# A minibinder at the surface of Peptidase M23

The target was Peptidase M23 from Streptomycetaceae.

Target sequence: MPASAASIPGGAQQFCGSQICLYYHSSEQGAQWVANDAEWGDLSGQTFNAQGNFGNVWDGYGQAIRNNAASVANGGYDTVYVYVYRAVDGWGPYDSVGAGGYGNLVNTWNNEASYSIYNHG

Starting binder sequence: VSDRYPFLAEARRADGSRKEFYALSADRVLVIHIDPNGRPAENTGPADDLDDQLASSADDYGYEVFLA

Here is the predicted structure of the unmutated complex.
């Protein structure tokens, strides 16, 4: 069964300014968090700190993103993997999103702790 | 925890992973994720997202979805 998550394979560069944008709601709705260009990151201590791109753009603003994101966009050039566990906890199950892709975090919905441009599965 | 909240749906996939969804409140869903190795995790999410998440599970991820 596929592990890849993005139901829309392109177009994310039009609205996501980094390799990963996480959204409070499904379908890229709600407030967002825009990652920096690190190869990986722990989501602990990060918040939905920007208005969203589509509907309900302030829903979830200021809330923690860890275990609280529903959808993802990849405005970068690498496949990005969103993981259930932190790196120190072994990464775990994941959703992937190809460059330019976006869609719902089905495997990891509201259960995310980290991301990486490398597949650690 | 599942014994205390109304069951809403289950999603299952051939690799052994599954998710159980329960009504935590009018606005929140309790989700129990069980990975292919049987390791469970419990989280909550907005109830407004449940239908979209179930559709994506079925349409894009190969889950078989069972509604209450």

All structures and binding outcomes described here were computed predictions, with no experimental measurement behind them.

## The binder's sheet and the surface around target W109

The first step, V31L, gave a variant predicted to bind about as strongly as the starting design, which remained the baseline. On the binder's third strand, valine and leucine both rested against target W109. The indole ring apparently accommodated either aliphatic side chain without rewarding the extra carbon.

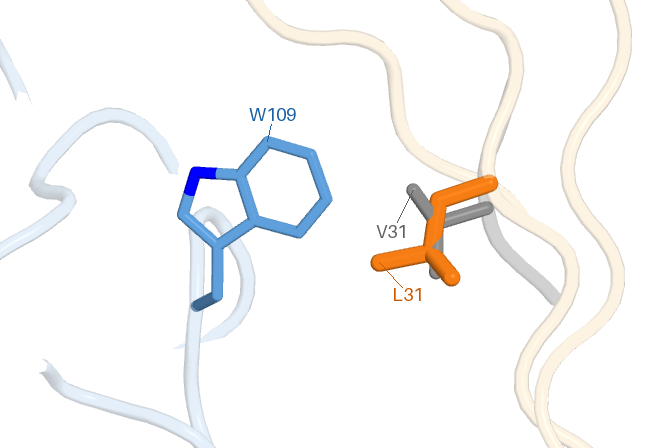
V31L beside target W109, with the old side chain in gray, the new one in orange and the target in blue. Only one of the repeated predictions is pictured each time, with dashes for its possible hydrogen bonds; some don't hold up in repeat predictions, and the text doesn't count them.

According to the prediction, H33L/S56H made the binder worse at holding the target, and the baseline stood. Binder H33, on the third strand, had hydrogen-bonded to the backbone of target W109, and S56, on the helix, to target N104. The variant could not be placed reliably. Leucine cannot form a side-chain hydrogen bond, and histidine is bulkier than serine, so either replacement could have been responsible.

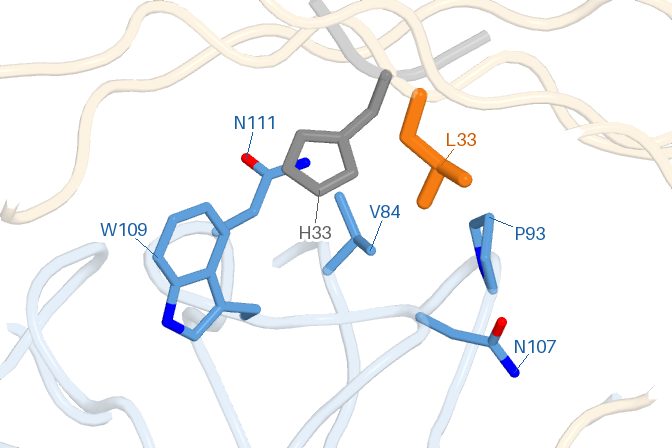
H33L among target V84, P93, N107, W109 and N111.

F7L/P46L/S57L was predicted to be beneficial for binding and became the baseline. On the helix, S57 had only grazed target V106, whereas L57 packed against it, a plausible hydrophobic gain. On the fourth strand, L46 kept the proline's contact with target Y24 but lost H25, while binder loop position 7 had no persistent contact in either form. Nearby hydrogen bonds also shifted, and no single replacement could be credited.

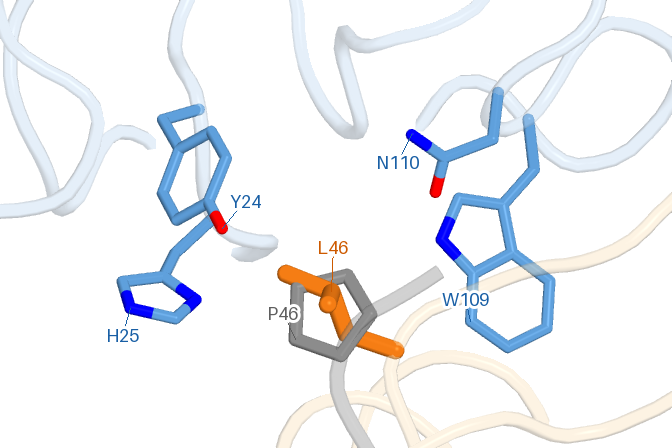
P46L with target Y24, H25, W109 and N110.

Modeling suggested that, upon L50M/D52G, the binder lost affinity, so neither helix replacement was kept. L50 had merely brushed target W109, but D52 had lain against target S26 and hydrogen-bonded to S27 and N104. No dependable arrangement emerged for the variant. Glycine removes the carboxylate and tends to destabilize helices, making it the likelier cause.

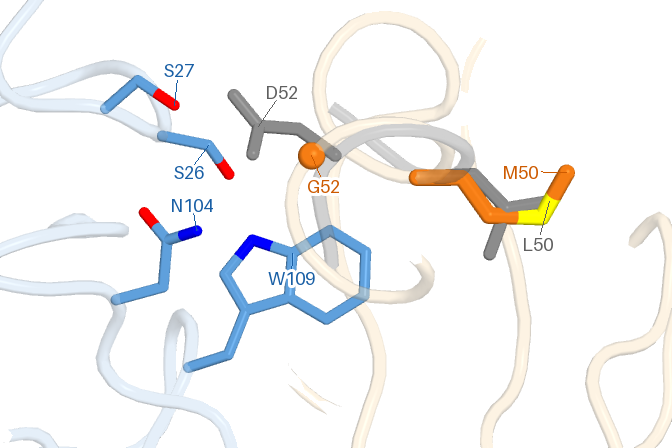
D52G and L50M with target S26, S27, N104 and W109.

The E42L/N43F variant was expected to bind about as strongly as the baseline and was not adopted. On the fourth strand, F43 gave up the asparagine's hydrogen bond to the backbone of target W109 and instead packed against that residue, still touching N111. Added packing may have offset the lost bond. Binder loop position 42 went from a marginal contact with target N111 to no lasting one.

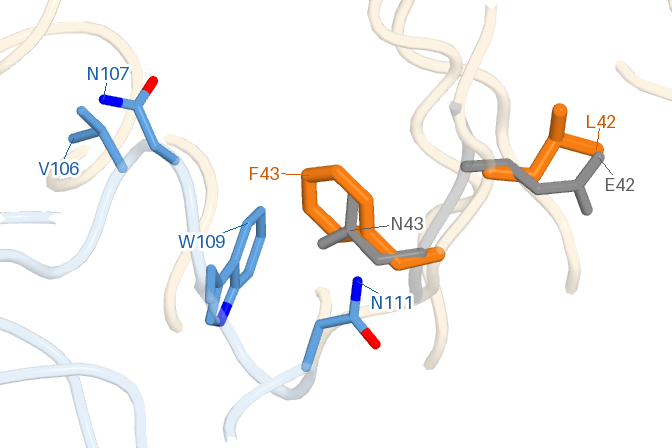
N43F and E42L with target V106, N107, W109 and N111.

## The helix end and target G103 to V106

With G45S/Y61D, the binder was predicted to be far worse at holding the target, and the pair was discarded. Binder Y61, in the loop after the helix, had hydrogen-bonded to the backbone of target S4 and A5 and leaned on S4 and V106. G45, on the fourth strand, had skimmed target W109 and N110. The variant's placement was uncertain, leaving both loss of the aromatic ring and crowding by serine as possible causes.

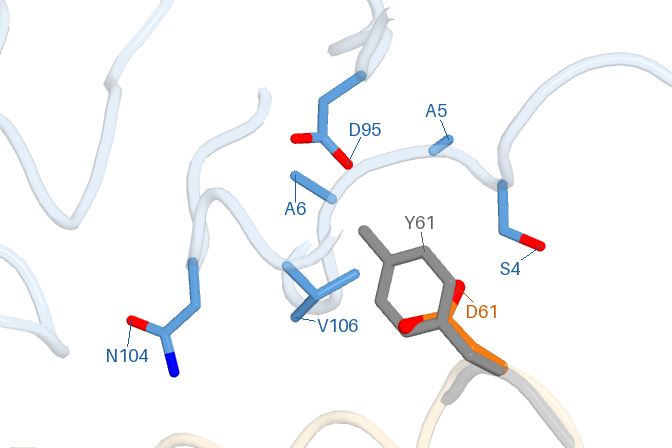
Y61D, laid onto the earlier design's pose, with target S4, A5, A6, D95, N104 and V106.

Relative to the baseline, S56Y/D60Q was computed to be highly beneficial, and both replacements were carried forward. Where S56 had reached only target N104, Y56 spread across G103, N104 and V106 and hydrogen-bonded to the backbone of A6 and N104. Farther along the helix, D60 had rested on target S7, while Q60 made only glancing contacts. Tyrosine's broad ring seemed well suited to the surface exposed around a glycine, although this step did not separate the two replacements.

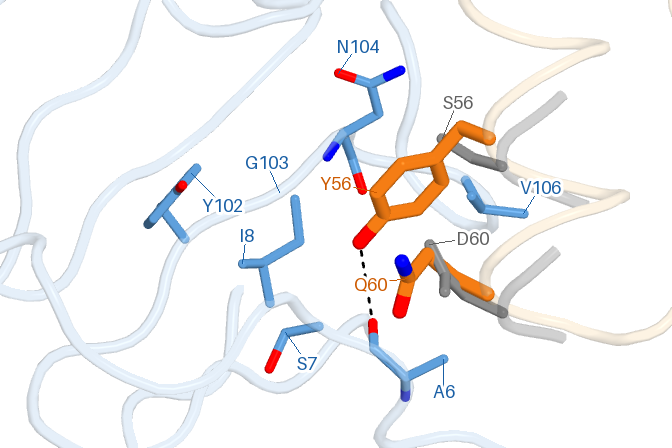
S56Y and D60Q with target A6, S7, G103, N104 and V106.

Upon D49T/Y56Q/Q60V, the modeled binder lost much of its affinity, and the baseline was retained. The step removed the ring of Y56 and the carboxylate of D49, which had hydrogen-bonded from the start of the helix to target H25 and the backbone of S26. Binder Q60 had little contact to lose. Without a reliable complex, these losses could not be distinguished from the possible cost of putting β-branched residues in a helix.

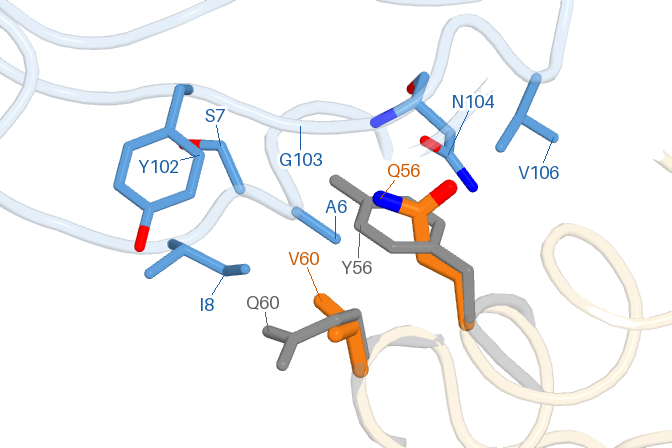
Y56Q and Q60V, laid onto the earlier design's pose, with target A6, S7, I8, G103, N104 and V106.

## The fourth strand, the helix and the target's loops

The R39Q/A41P/L46K variant was predicted to bind more strongly and became the baseline. Like leucine, K46 lay against target Y24, but it also hydrogen-bonded to the backbone of Y24 and N68 and to the side chains of N68 and N110. A hydrocarbon stem ending in an amine plausibly suited this aromatic site rimmed with acceptors. In the binder's preceding loop, P41 gained contact with target V84, and its neighbor P40 with target P93 and N107, while position 39 remained unengaged. Either region could have supplied the gain.

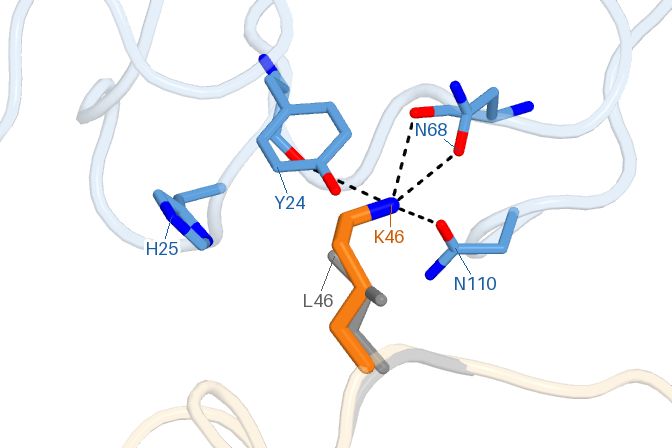
L46K with target Y24, H25, N68 and N110.

According to the prediction, L57F/Q60L weakened the binder's hold, and the pair was dropped. F57 met target V106 just as leucine had, so its larger ring found no new partner. L60 lost the contact that glutamine made with target A6 in this baseline. These modest changes did not clearly explain the decline.

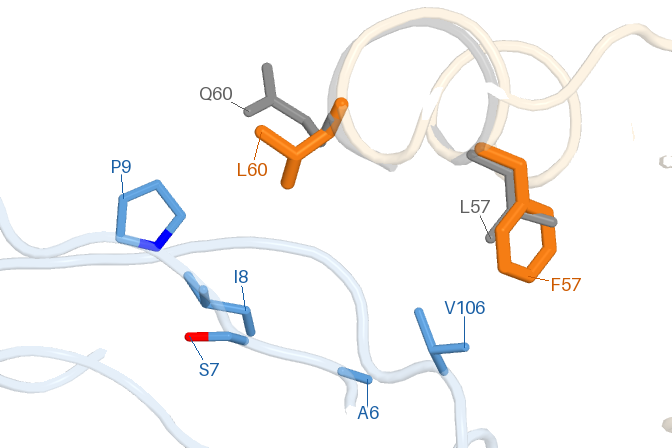
Q60L and L57F with target A6, S7, I8, P9 and V106.

P41V/K46Y/D49S was predicted to be severely detrimental and was set aside. It replaced the proline against target V84, the lysine bonded to Y24, N68 and N110, and the aspartate bonded to H25. The variant found no well-defined position. Tyrosine probably could not reproduce the amine's hydrogen bonds, and serine may have been too short, but the separate costs were unknown.

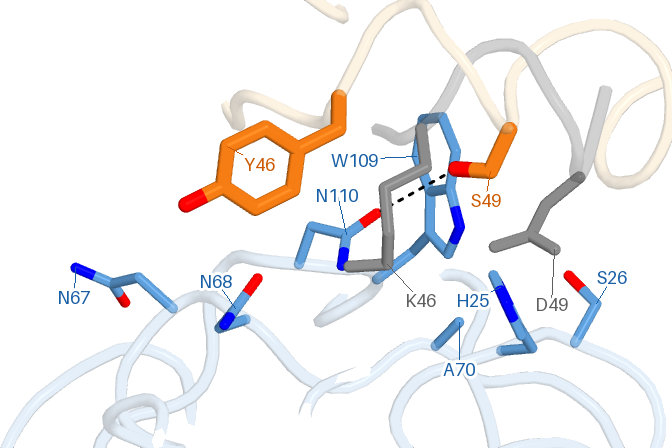
K46Y and D49S with target H25, S26, N68, W109 and N110.

Modeling indicated a large loss of affinity upon N43Q/Q53F/Y56E, leaving the baseline unchanged. Binder Q53, in mid-helix, had pressed against target W109 and hydrogen-bonded to S26, N104, W109 and the backbone of L105, bonds that a phenyl ring cannot make. The step also exchanged the binder's Y56 ring for a charge and lengthened N43, which had bonded to the backbone of target W109. With no trustworthy structure, all three remained suspects.

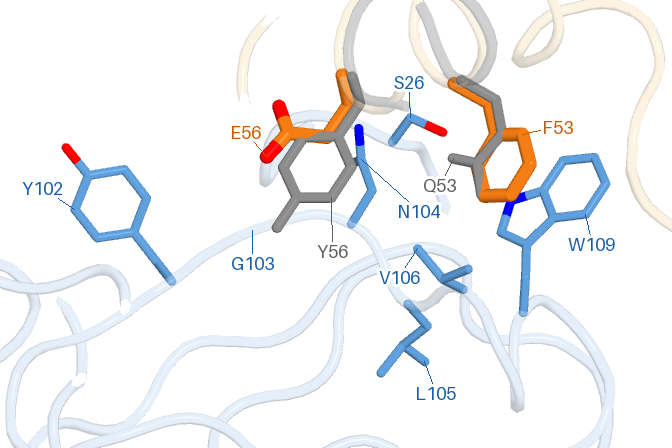
Q53F and Y56E with target S26, G103, N104, L105, V106 and W109.

## The helix face and target N104 to W109

The K19D/P41S/Y56G variant was expected to bind far less strongly and was not kept. G56 retained only a faint contact with target N104, and S41 no longer reached target V84. The binder's P40 also came away from target P93 and N107. Because K19, on the second strand, had been marginal in this baseline, the lost tyrosine and proline packing offered the likelier explanation. New contacts elsewhere, including a bond from binder R13 to target N107, did not compensate.

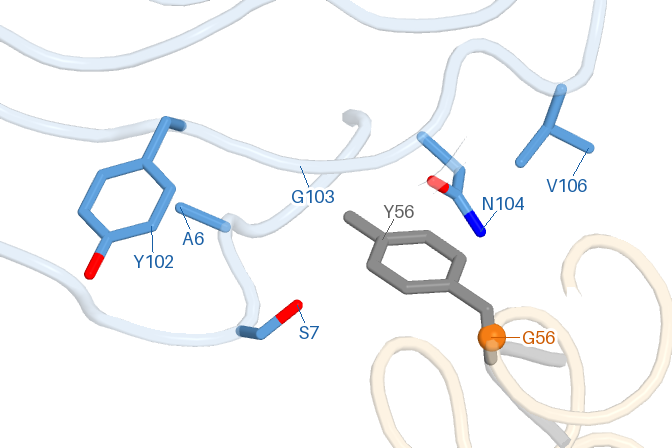
Y56G with target A6, S7, Y102, G103, N104 and V106.

In the prediction, Q60D made the binder better at holding the target, and this return to the starting residue joined the baseline. Glutamine had touched target A6, whereas aspartate had no persistent partner, so local contacts did not explain the gain. Elsewhere, binder P41 added packing against target Y85 and a backbone hydrogen bond to N111. The result supported the inference that tyrosine had driven the earlier gain from S56Y/D60Q.

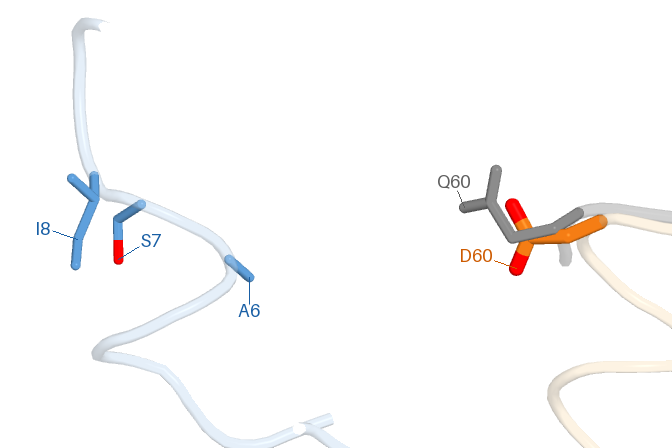
Q60D with target A6, S7 and I8.

Q53N/L57R was computed to be strongly detrimental to binding and was rejected. N53 kept the contact with target W109 and the bond to the L105 backbone, but lost glutamine's hydrogen bonds to N104 and W109, as might follow from a shorter reach. R57 still lay against target V106 and added a bond to its backbone, though it brought a charge to a hydrophobic contact. Binder V29, P40 and P41 also lost packing, and neither replacement could be singled out.

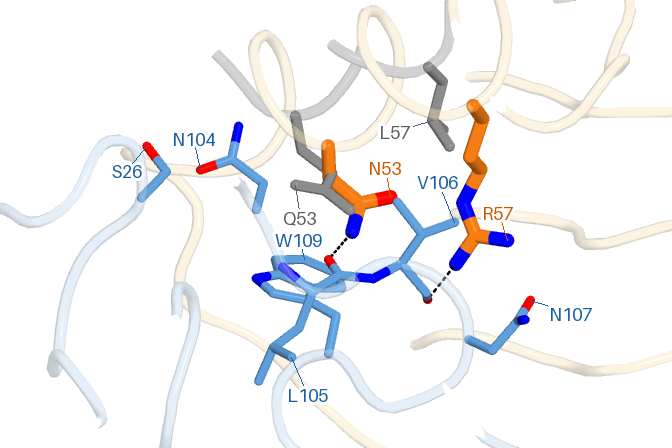
Q53N and L57R with target N104, L105, V106 and W109.

Upon K19N/K46E/Q53Y, modeled affinity fell sharply, and the baseline stood. The binder settled in a different pose, with N19 grazing target Q29, Y53 grazing target F54 and G55, and E46 disengaged. The hydrogen-bond networks of binder K46 and Q53 were gone, as was the bond K19 had made to target N107 in this baseline. A carboxylate cannot replace an amine as a donor to backbone carbonyls, which may have helped displace the binder.

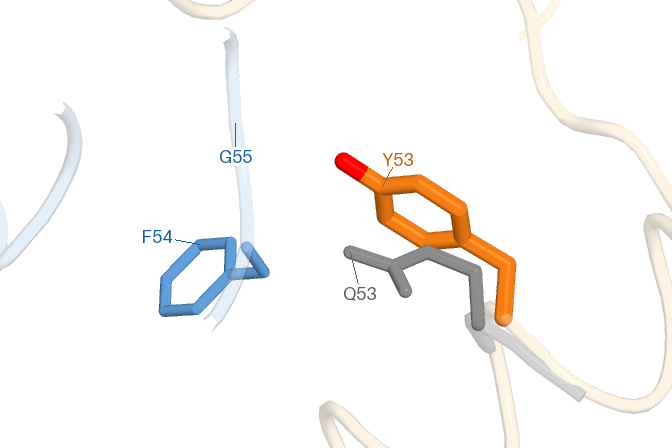
Q53Y, with the old binder laid onto the new pose, beside target F54 and G55.

The F21N/V31A/Y56L variant was predicted to bind much more weakly and was not carried forward. In the binder's sheet, V31 had rested on target W109, with F21 at the edge of that contact. The variant could not be positioned with confidence. Smaller side chains may have uncovered the indole or loosened the fold, and leucine may have covered target G103, N104 and V106 less well than a flat ring.

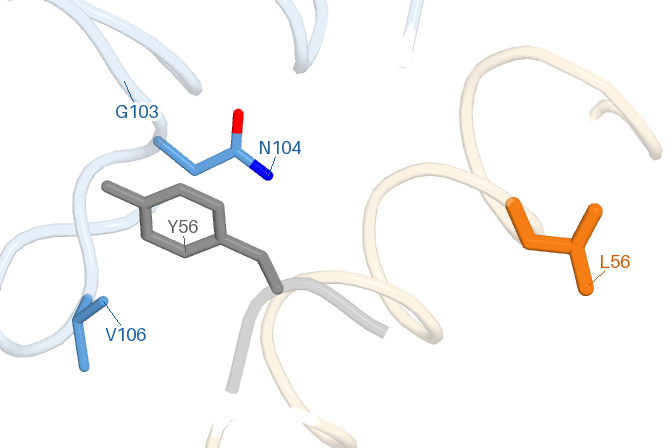
Y56L, laid onto the earlier design's pose, with target G103, N104 and V106.

According to the model, K46V/Q53S/Y56Q left the binder far worse at holding the target, so the baseline was kept. The step removed the amine bonded to target Y24, N68 and N110, the amide linking N104, L105 and W109, and the ring over G103 and V106. No reliable complex resulted, plausibly because several anchors were lost together.

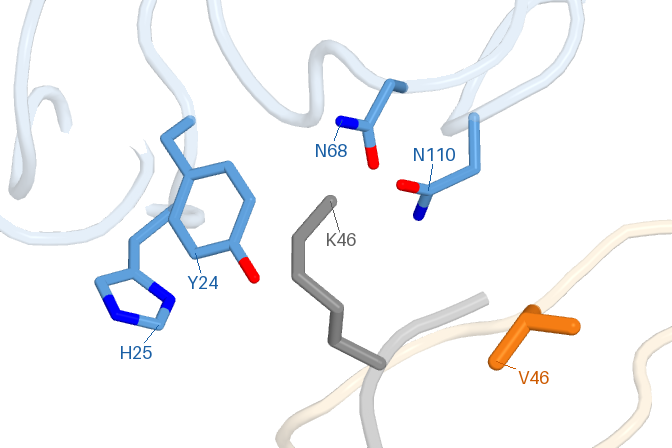
K46V, laid onto the earlier design's pose, with target Y24, H25, N68 and N110.

## The interface as a whole

The best design carried F7L/R39Q/A41P/P46K/S56Y/S57L relative to the start. It was predicted to bind far better than the starting design, with a confidently modeled interface.

Final binder sequence: VSDRYPLLAEARRADGSRKEFYALSADRVLVIHIDPNGQPPENTGKADDLDDQLAYLADDYGYEVFLA

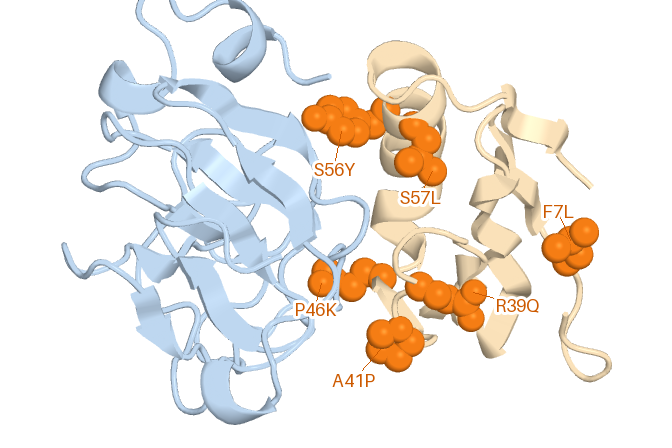
The final complex, with the target in pale blue, the binder in pale orange and side chains that differ from the start as orange spheres.

The predictions favored a binder helix with a polar beginning and a more hydrophobic end. Aspartates at 49 and 52 hydrogen-bonded to target H25 through S27, and glutamine at 53 reached target N104, L105 and W109. Tyrosine at 56 covered target G103, N104 and V106, while leucine at 57 also met V106.

Outside the helix, the favored binder had lysine at 46 for target Y24, N68 and N110, and prolines at 40 and 41 against target P93, N107, V84 and Y85. Near target W109 there was more freedom, with valine or leucine accepted at binder position 31 and asparagine or phenylalanine at 43. Aspartate was preferred to glutamine at 60 despite lacking a lasting contact.

The predictions disfavored designs that removed the binder's carboxylates at 49 or 52, shortened Q53 or made it aromatic, gave up K46, Y56 or Y61, or put phenylalanine or arginine at 57. These cautions all came from combined replacements and were best supported at positions 53 and 56, where varied departures from glutamine and tyrosine consistently accompanied large predicted losses.